# Nanobody swaps against a ketosteroid isomerase-like protein

The target is a ketosteroid isomerase-like protein from Solirubrobacter.

Target sequence: MDLHPAMAGHLHAVTQDAHALRDVWATDGVLEFPYATADMTARIEGVDALVAYFDGARRWGDWTFTLVDEVQDEARRLIVAEIHAEAVWVETGRPYVQDYVIWMRLDEAGRIRSWREYWDKARV

Starting nanobody, numbered sequentially along its chain: QVQLVESGGGLVQPGGSLRLSCAASGFLFEFSVMGWFRQDPGKEREFVAALRGIDGYIAYADSVKGRFTISRDNAKNTLYLQMNNPKPEDTAVYYCARGNRGFPISSREQYDLWGQGTQVTVSS

Predicted starting complex, target first:
């Protein structure tokens, strides 16, 4: 089972090269973190803001993403995916494990218009 | 080139005021996380204040709340720290810093670009 190409493109960009987000996202696309606490960024509007958010030093490396399950609604250009992720903390080498639920909507050109990312802050 | 340059440090009397400036270049200032830290000789850099550009979230260290104000001018790519009613314990080298994700916004590990610092001395 393979990740949707736009989803794979986003995950590659945020882990390797934030400027690649411009190849994958609609210019006015929106990323949201619904489980963000008050001290965390909850919403990022536009690809310039996305690049700024993801550019720079990273807390985790050596990422592996595994698609656990997905549902697609082609009429709404909606993909909902469960993704298991493994990485390491850059400073210590300790394992990091996360499980995501992602609600992704595409525009008619196949670029990401909307991405809602649910994750477990307790594992951070 | 990417850089941060602090200015405005100097000698100030208790109860007076001083404004620090940080000129930024080479990155998307408007969307960045910008912070002020301070350091006594032989100690770790201590969080003072930060502003997350994407959503306007602001945080202060408890020791400066109500006395210091962080602000910015995006047209000038300049971050400010207004220091009102300074105390002798505010004497330190003050550093401007840029981060990308802002969580935790008070953690110096989230900041990957630092200025050279500007000395603030509050007379006793």
């Amino acid at each position: 089972m393979d990740l949707h190409p736009a989803m794979a493109g986003h995950l590659h960009a945020v882990t390797q090269d934030a400027h690649a987000l411009r190849d994958v996202w609609a210019t006015d696309g929106v990323l949201e973190f619904p489980y963000a606490t008050a001290d965390m960024t909850a919403r990022i509007e536009g690809v310039d803001a996305l690049v700024a958010y993801f550019d720079g030093a990273r807390r985790w490396g050596d990422w592996t993403f595994t698609l656990v399950d997905e549902v697609q609604d082609e009429a709404r250009r909606l993909i909902v995916a469960e993704i298991h992720a493994e990485a390491v903390w850059v400073e210590t080498g300790r394992p990091y494990v996360q499980d995501y639920v992602i609600w992704m909507r595409l525009d008619e050109a196949g670029r990401i218009r909307s991405w809602r990312e649910y994750w477990d802050k307790a594992r951070v | 080139q990417v850089q941060l340059v602090e200015s405005g440090g100097g000698l100030v009397q208790p109860g007076g005021s001083l404004r620090l400036s940080c000129a930024a270049s080479g990155f998307l200032f408007e969307f960045s996380v910008m912070g002020w830290f301070r350091q006594d000789p032989g100690k770790e850099r201590e969080f003072v204040a930060a502003l997350r550009g994407i959503d306007g979230y602001i945080a202060y260290a408890d020791s400066v709340k109500g006395r210091f104000t962080i602000s910015r001018d995006n047209a000038k790519n300049t971050l400010y720290l207004q220091m009102n009613n300074p105390k002798p314990e505010d004497t330190a080298v003050y550093y401007c810093a840029r981060g990308n994700r802002g969580f935790p916004i008070s953690s110096r590990e989230q900041y990957d670009l630092w200025g050279q610092g500007t000395q603030v001395t509050v007379s006793s």

All structures and binding effects here are computed predictions, not laboratory measurements.

## Trial 1: F31L and R52Q

Q: Any binding penalty from F31L with R52Q?

A: Yes, a large predicted one. In the baseline, initially the starting design, the binder's F31 in CDR1 rests against the target's helical D48 and A49. Its R52 in CDR2 hydrogen-bonds to the target's T41 and the backbone of D39 and M40. Both replacements are smaller, and glutamine lacks arginine's charge, but the variant has no reliable pose to show which matters.

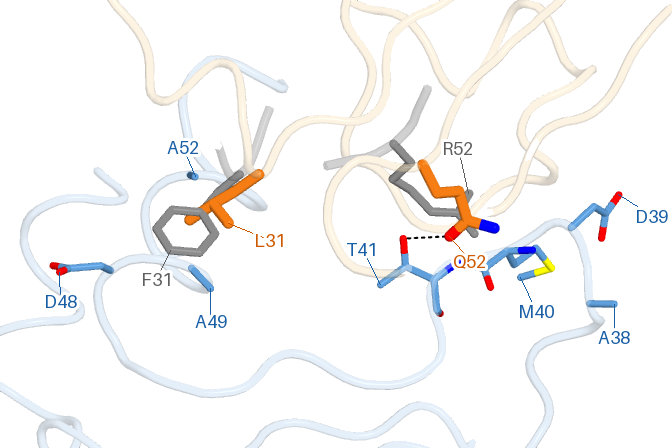
R52Q and F31L near the target's D39–T41, D48 and A49, with old side chains gray, new ones orange and target residues blue. Dashes in these pictures mark polar contacts in a single prediction; the text goes by what most predictions agree on, which may be fewer bonds.

## Trial 2: R101W

Q: Briefly: R101W and binding?

A: It is predicted to impair binding severely. The binder's R101 in CDR3 lies against the target's Y53, close to the like-charged R58. Tryptophan removes that repulsion and packs on the target's Y53 and F54, but the neighboring binder residue N100 loses its hold on the target's D55. The bulky ring may crowd the loop.

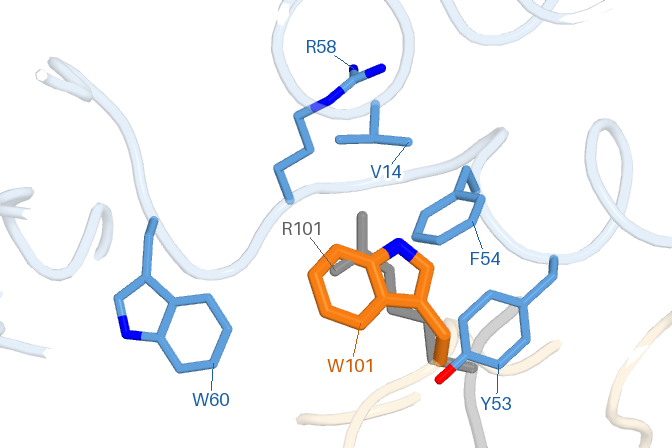
R101W beside the target's Y53, F54 and R58.

## Trial 3: R52E

Q: Would R52E be considered an affinity-maturing change?

A: No, predicted affinity erodes sharply, and no dependable pose emerges. Glutamate cannot donate the hydrogen bonds that arginine gives the target's D39–T41 loop, and its negative charge is probably unwelcome near D39.

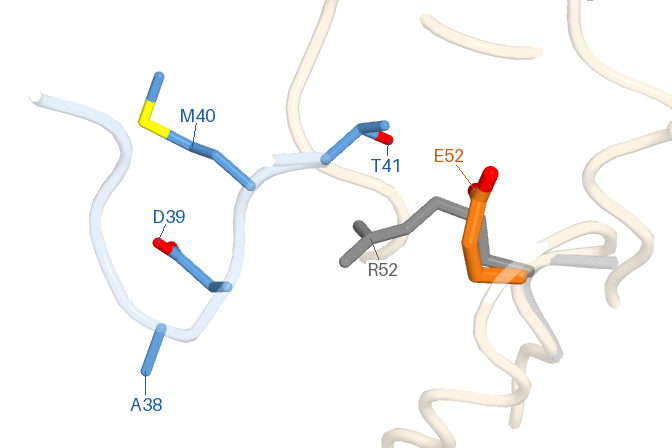
R52E laid onto the earlier design's pose, by the target's A38–T41.

## Trial 4: L28T and N100D

Q: Is this binder improved by L28T with N100D?

A: It appears not; predicted binding is far worse. The binder's L28 in CDR1 only grazes the target's D48 and A52, while its N100 hydrogen-bonds to the backbone of the target's D55 and A57. Aspartate loses the amide's ability to donate such bonds, though without a trustworthy pose or separate swaps the cause stays uncertain.

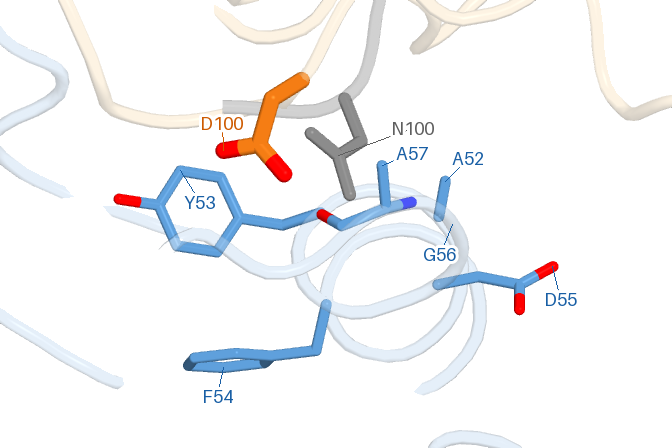
N100D laid onto the earlier design's pose, by the target's A52–A57.

## Trial 5: D112N

Q: Any binding penalty from D112N?

A: Yes, the modelled penalty is heavy. The binder's D112 in CDR3 accepts a hydrogen bond from the backbone of the target's A57, whereas asparagine merely brushes that loop. A charged carboxylate is probably the better partner for a backbone NH.

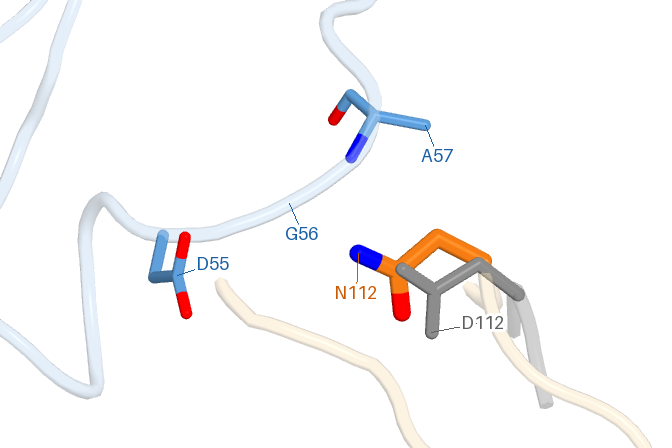
D112N beside the target's D55, G56 and A57.

## Trial 6: F31I and D55N

Q: Briefly: F31I with D55N, and binding?

A: Expected binding drops steeply. Isoleucine replaces the flat ring that covers the target's D48 and A49, while the binder's own D55, in CDR2, hardly meets the target's M40 and T41. The lost ring is a plausible cause, but the swaps come together and yield no credible pose.

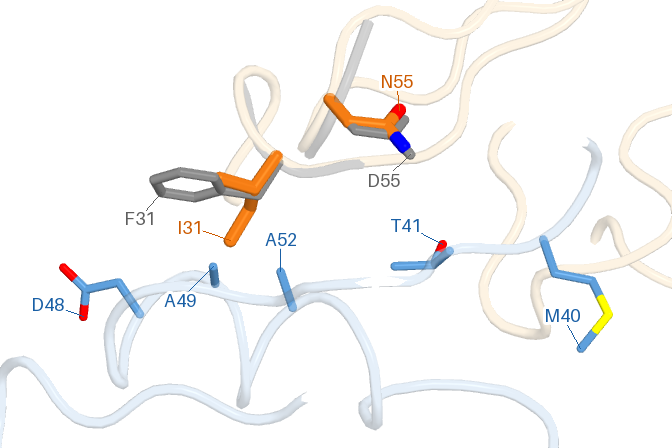
F31I and D55N laid onto the earlier design's pose, near the target's M40, T41, D48 and A49.

## Trial 7: F31L and F103R

Q: Would F31L with F103R count as affinity-maturing?

A: No, computed affinity falls a long way. The binder's F103 in CDR3 packs against the target's D39, M40 and K121, and its backbone bonds to R59. Arginine brings positive charge near those basic residues while position 31 also loses its ring. The pose is too uncertain to apportion blame.

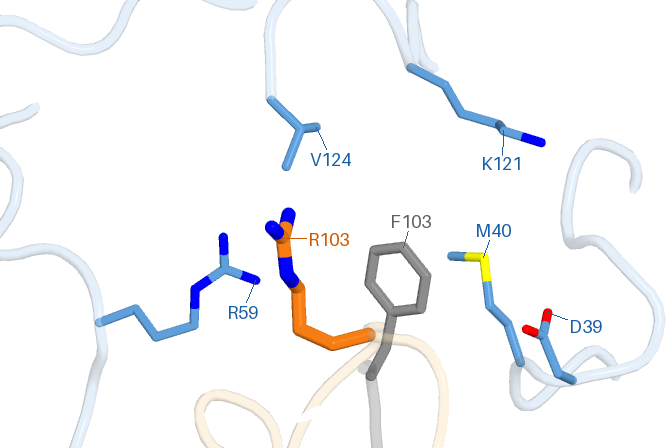
F103R among the target's D39, M40, R59 and K121.

## Trial 8: R101G and Q110A

Q: Is this binder improved by R101G with Q110A?

A: It appears so; predicted binding improves, and this becomes the baseline. Glycine removes the positive charge near the target's R58, and its backbone hydrogen-bonds with the target's Y53. The binder's N100 also gains a bond to that tyrosine's backbone, while its F103 leaves the target's D39 and M40 for A57. CDR3 position 110 makes only glancing contact before and after. Less repulsion and less bulk at 101 may explain the gain, but neither swap is tested alone.

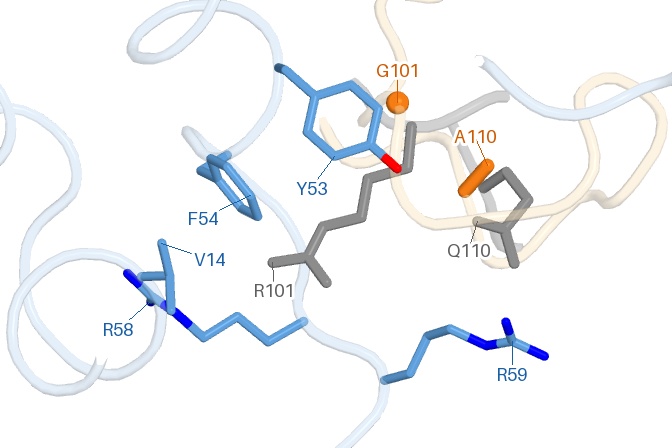
R101G and Q110A with the target's Y53, F54, R58 and R59.

## Trial 9: G102Q

Q: Any binding penalty from G102Q?

A: None; it is a predicted bonus, and G102Q joins the baseline. The binder's G102 offers only a backbone bond to the target's R59. Glutamine keeps it, packs on the target's Y53 and F54, and hydrogen-bonds to the Y53 backbone. The binder's N100 and G101 give up their bonds to that tyrosine, though N100 now rests against it. A long side chain with an amide tip seems to suit this aromatic patch and its accessible backbone.

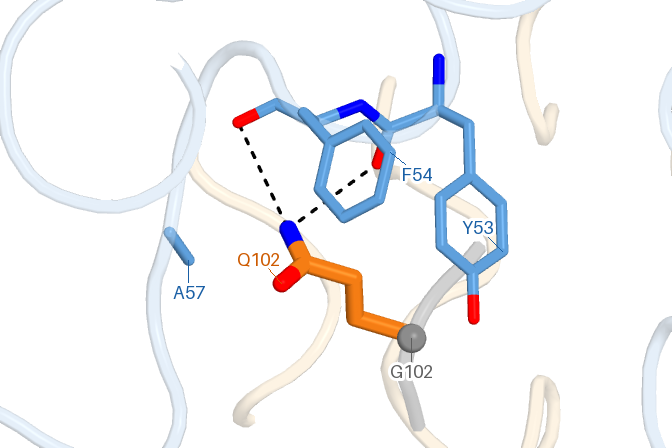
G102Q beside the target's Y53, F54 and A57.

## Trial 10: N100D

Q: Briefly: N100D alone, and binding?

A: It greatly impairs modelled binding. Aspartate forms a salt bridge with the target's R59 but forfeits asparagine's bonds to the D55 and A57 backbone. The pose shifts, breaking the bonds from the binder's R52 to the target's T41 and from its Q102 to Y53. The salt bridge apparently cannot repay those losses.

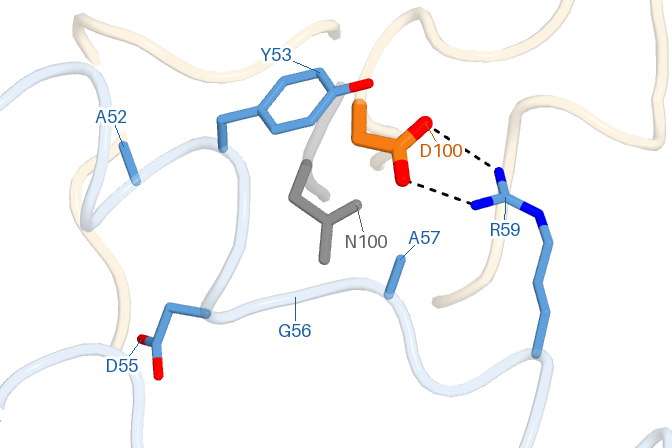
N100D near the target's Y53, D55, A57 and R59.

## Trial 11: N100L

Q: Would N100L be considered an affinity-maturing change?

A: No, expected affinity is much lower. Leucine packs on the target's G56 and R59, but its side chain cannot hydrogen-bond, and the binder's R52 and Q102 again lose their bonds to the target's T41 and Y53. Together with N100D, this suggests that the asparagine amide positions the surrounding interface.

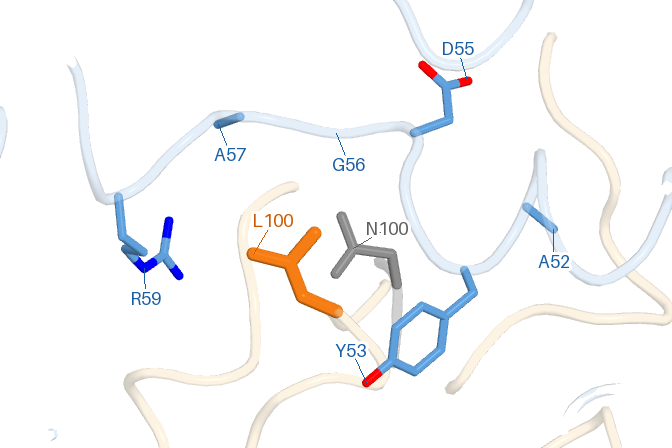
N100L near the target's D55–A57 and R59.

## Trial 12: R52K and Y57F

Q: Is this binder improved by R52K with Y57F?

A: It appears not; predicted binding worsens. Lysine keeps the bond to the target's T41 but loses the one to the D39 backbone. Without its hydroxyl, the binder's position 57 in CDR2 no longer stays against the target's D39. Either loss could contribute.

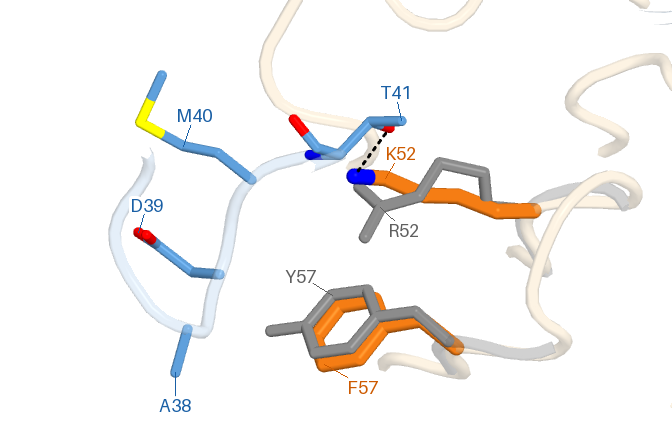
R52K and Y57F beside the target's A38–T41.

## Trial 13: R52S and G101P

Q: Any binding penalty from R52S with G101P?

A: Yes, a large one is computed. Serine makes no lasting contact where arginine held the target's D39 and T41. Proline packs on the target's Y53, which glycine only skims in this baseline, but the binder's N100 loses its contacts with Y53 and the D55 backbone. Proline's rigidity may distort CDR3, adding to the loss in CDR2.

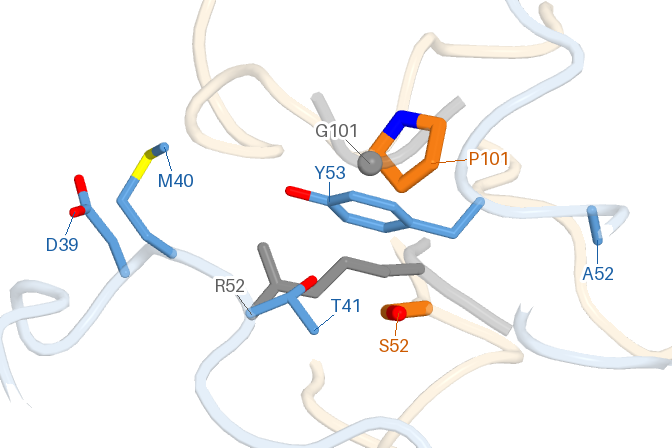
R52S and G101P with the target's D39–T41 and Y53.

## Trial 14: R52A

Q: Briefly: R52A and binding?

A: It impairs predicted binding. Alanine drops the bonds to the target's D39 and T41, with no other contact changes. Arginine's reach and hydrogen-bond donors therefore seem useful in their own right.

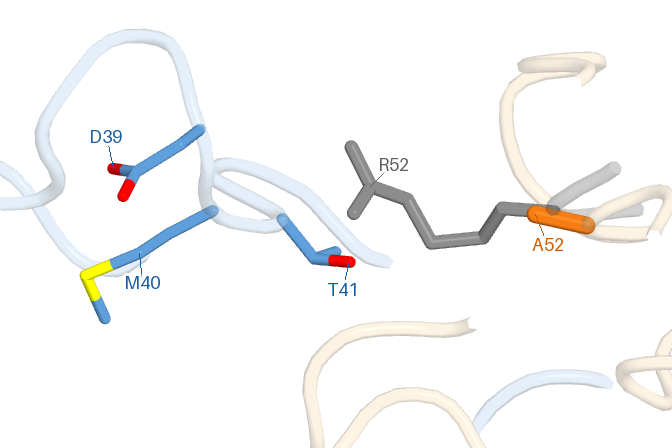
R52A facing the target's D39, M40 and T41.

## Trial 15: E109T

Q: Would E109T be considered an affinity-maturing change?

A: No, modelled affinity stays about flat, and the swap is not kept. The binder's E109 in CDR3 sits near the target's like-charged E91. Threonine removes that pairing but scarcely reaches the target, so the repulsion is probably minor.

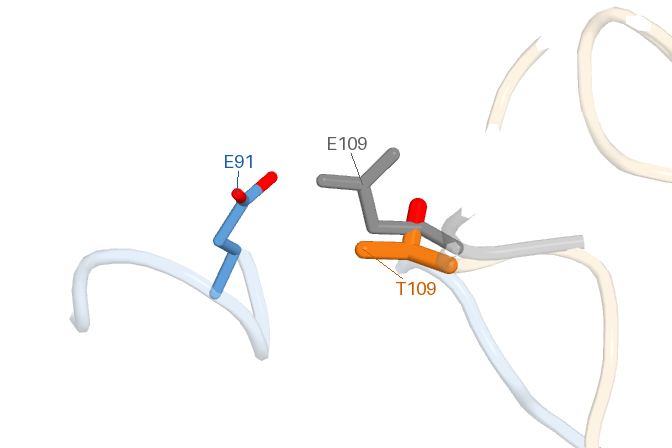
E109T near the target's E91.

## Trial 16: G101A and F103R

Q: Is this binder improved by G101A with F103R?

A: It appears not; computed binding weakens. Alanine adds packing on the target's Y53. Arginine replaces a ring lying across the target's A57, R58 and R59, gaining a salt bridge to E91 and a bond to the R58 backbone, but bringing positive charge close to R59. Repulsion, lost ring packing or reduced loop flexibility could each outweigh those gains.

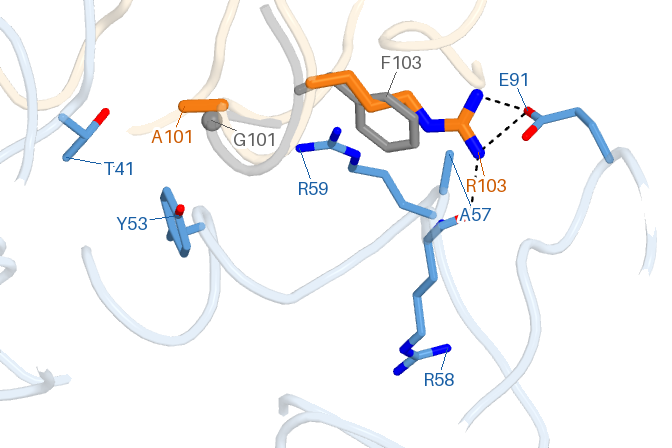
F103R and G101A with the target's Y53, A57–R59 and E91.

## The overall best design

The design from trial 9 carries R101G, G102Q and Q110A. It has a confidently modelled interface and is predicted to bind far better than the start.

Final sequence: QVQLVESGGGLVQPGGSLRLSCAASGFLFEFSVMGWFRQDPGKEREFVAALRGIDGYIAYADSVKGRFTISRDNAKNTLYLQMNNPKPEDTAVYYCARGNGQFPISSREAYDLWGQGTQVTVSS

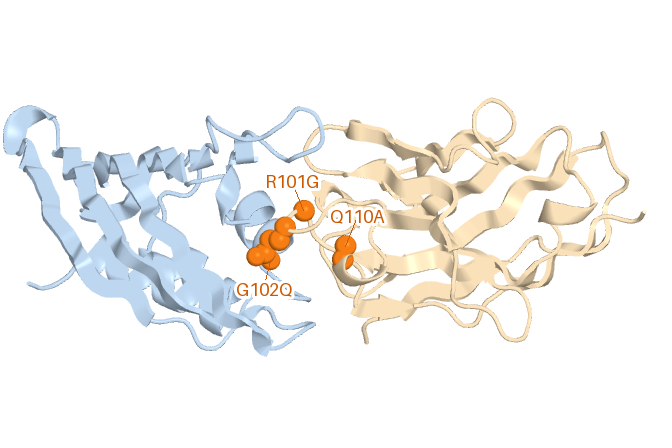
The whole final complex, with the target pale blue, the binder pale orange and side chains that differ from the start as orange spheres.

## What this target wants

Against the target's Y53–R59 stretch, the predictions favor asparagine at binder position 100 for backbone hydrogen bonds, glutamine at 102 against Y53 and F54, and aspartate at 112. Against the target's D39–T41 loop, they favor the long, hydrogen-bond-donating arginine at 52. Glycine at 101 and aromatic rings at 31, 57 and 103 are also favored, though that evidence rests largely on paired swaps.

The predictions disfavor tryptophan at binder position 101, aspartate or leucine at 100, and a short or acidic residue at 52. Positive charge near the target's R58 and R59 is suspect too. New salt bridges or extra packing tend not to pay when they displace existing hydrogen bonds to the target's backbone.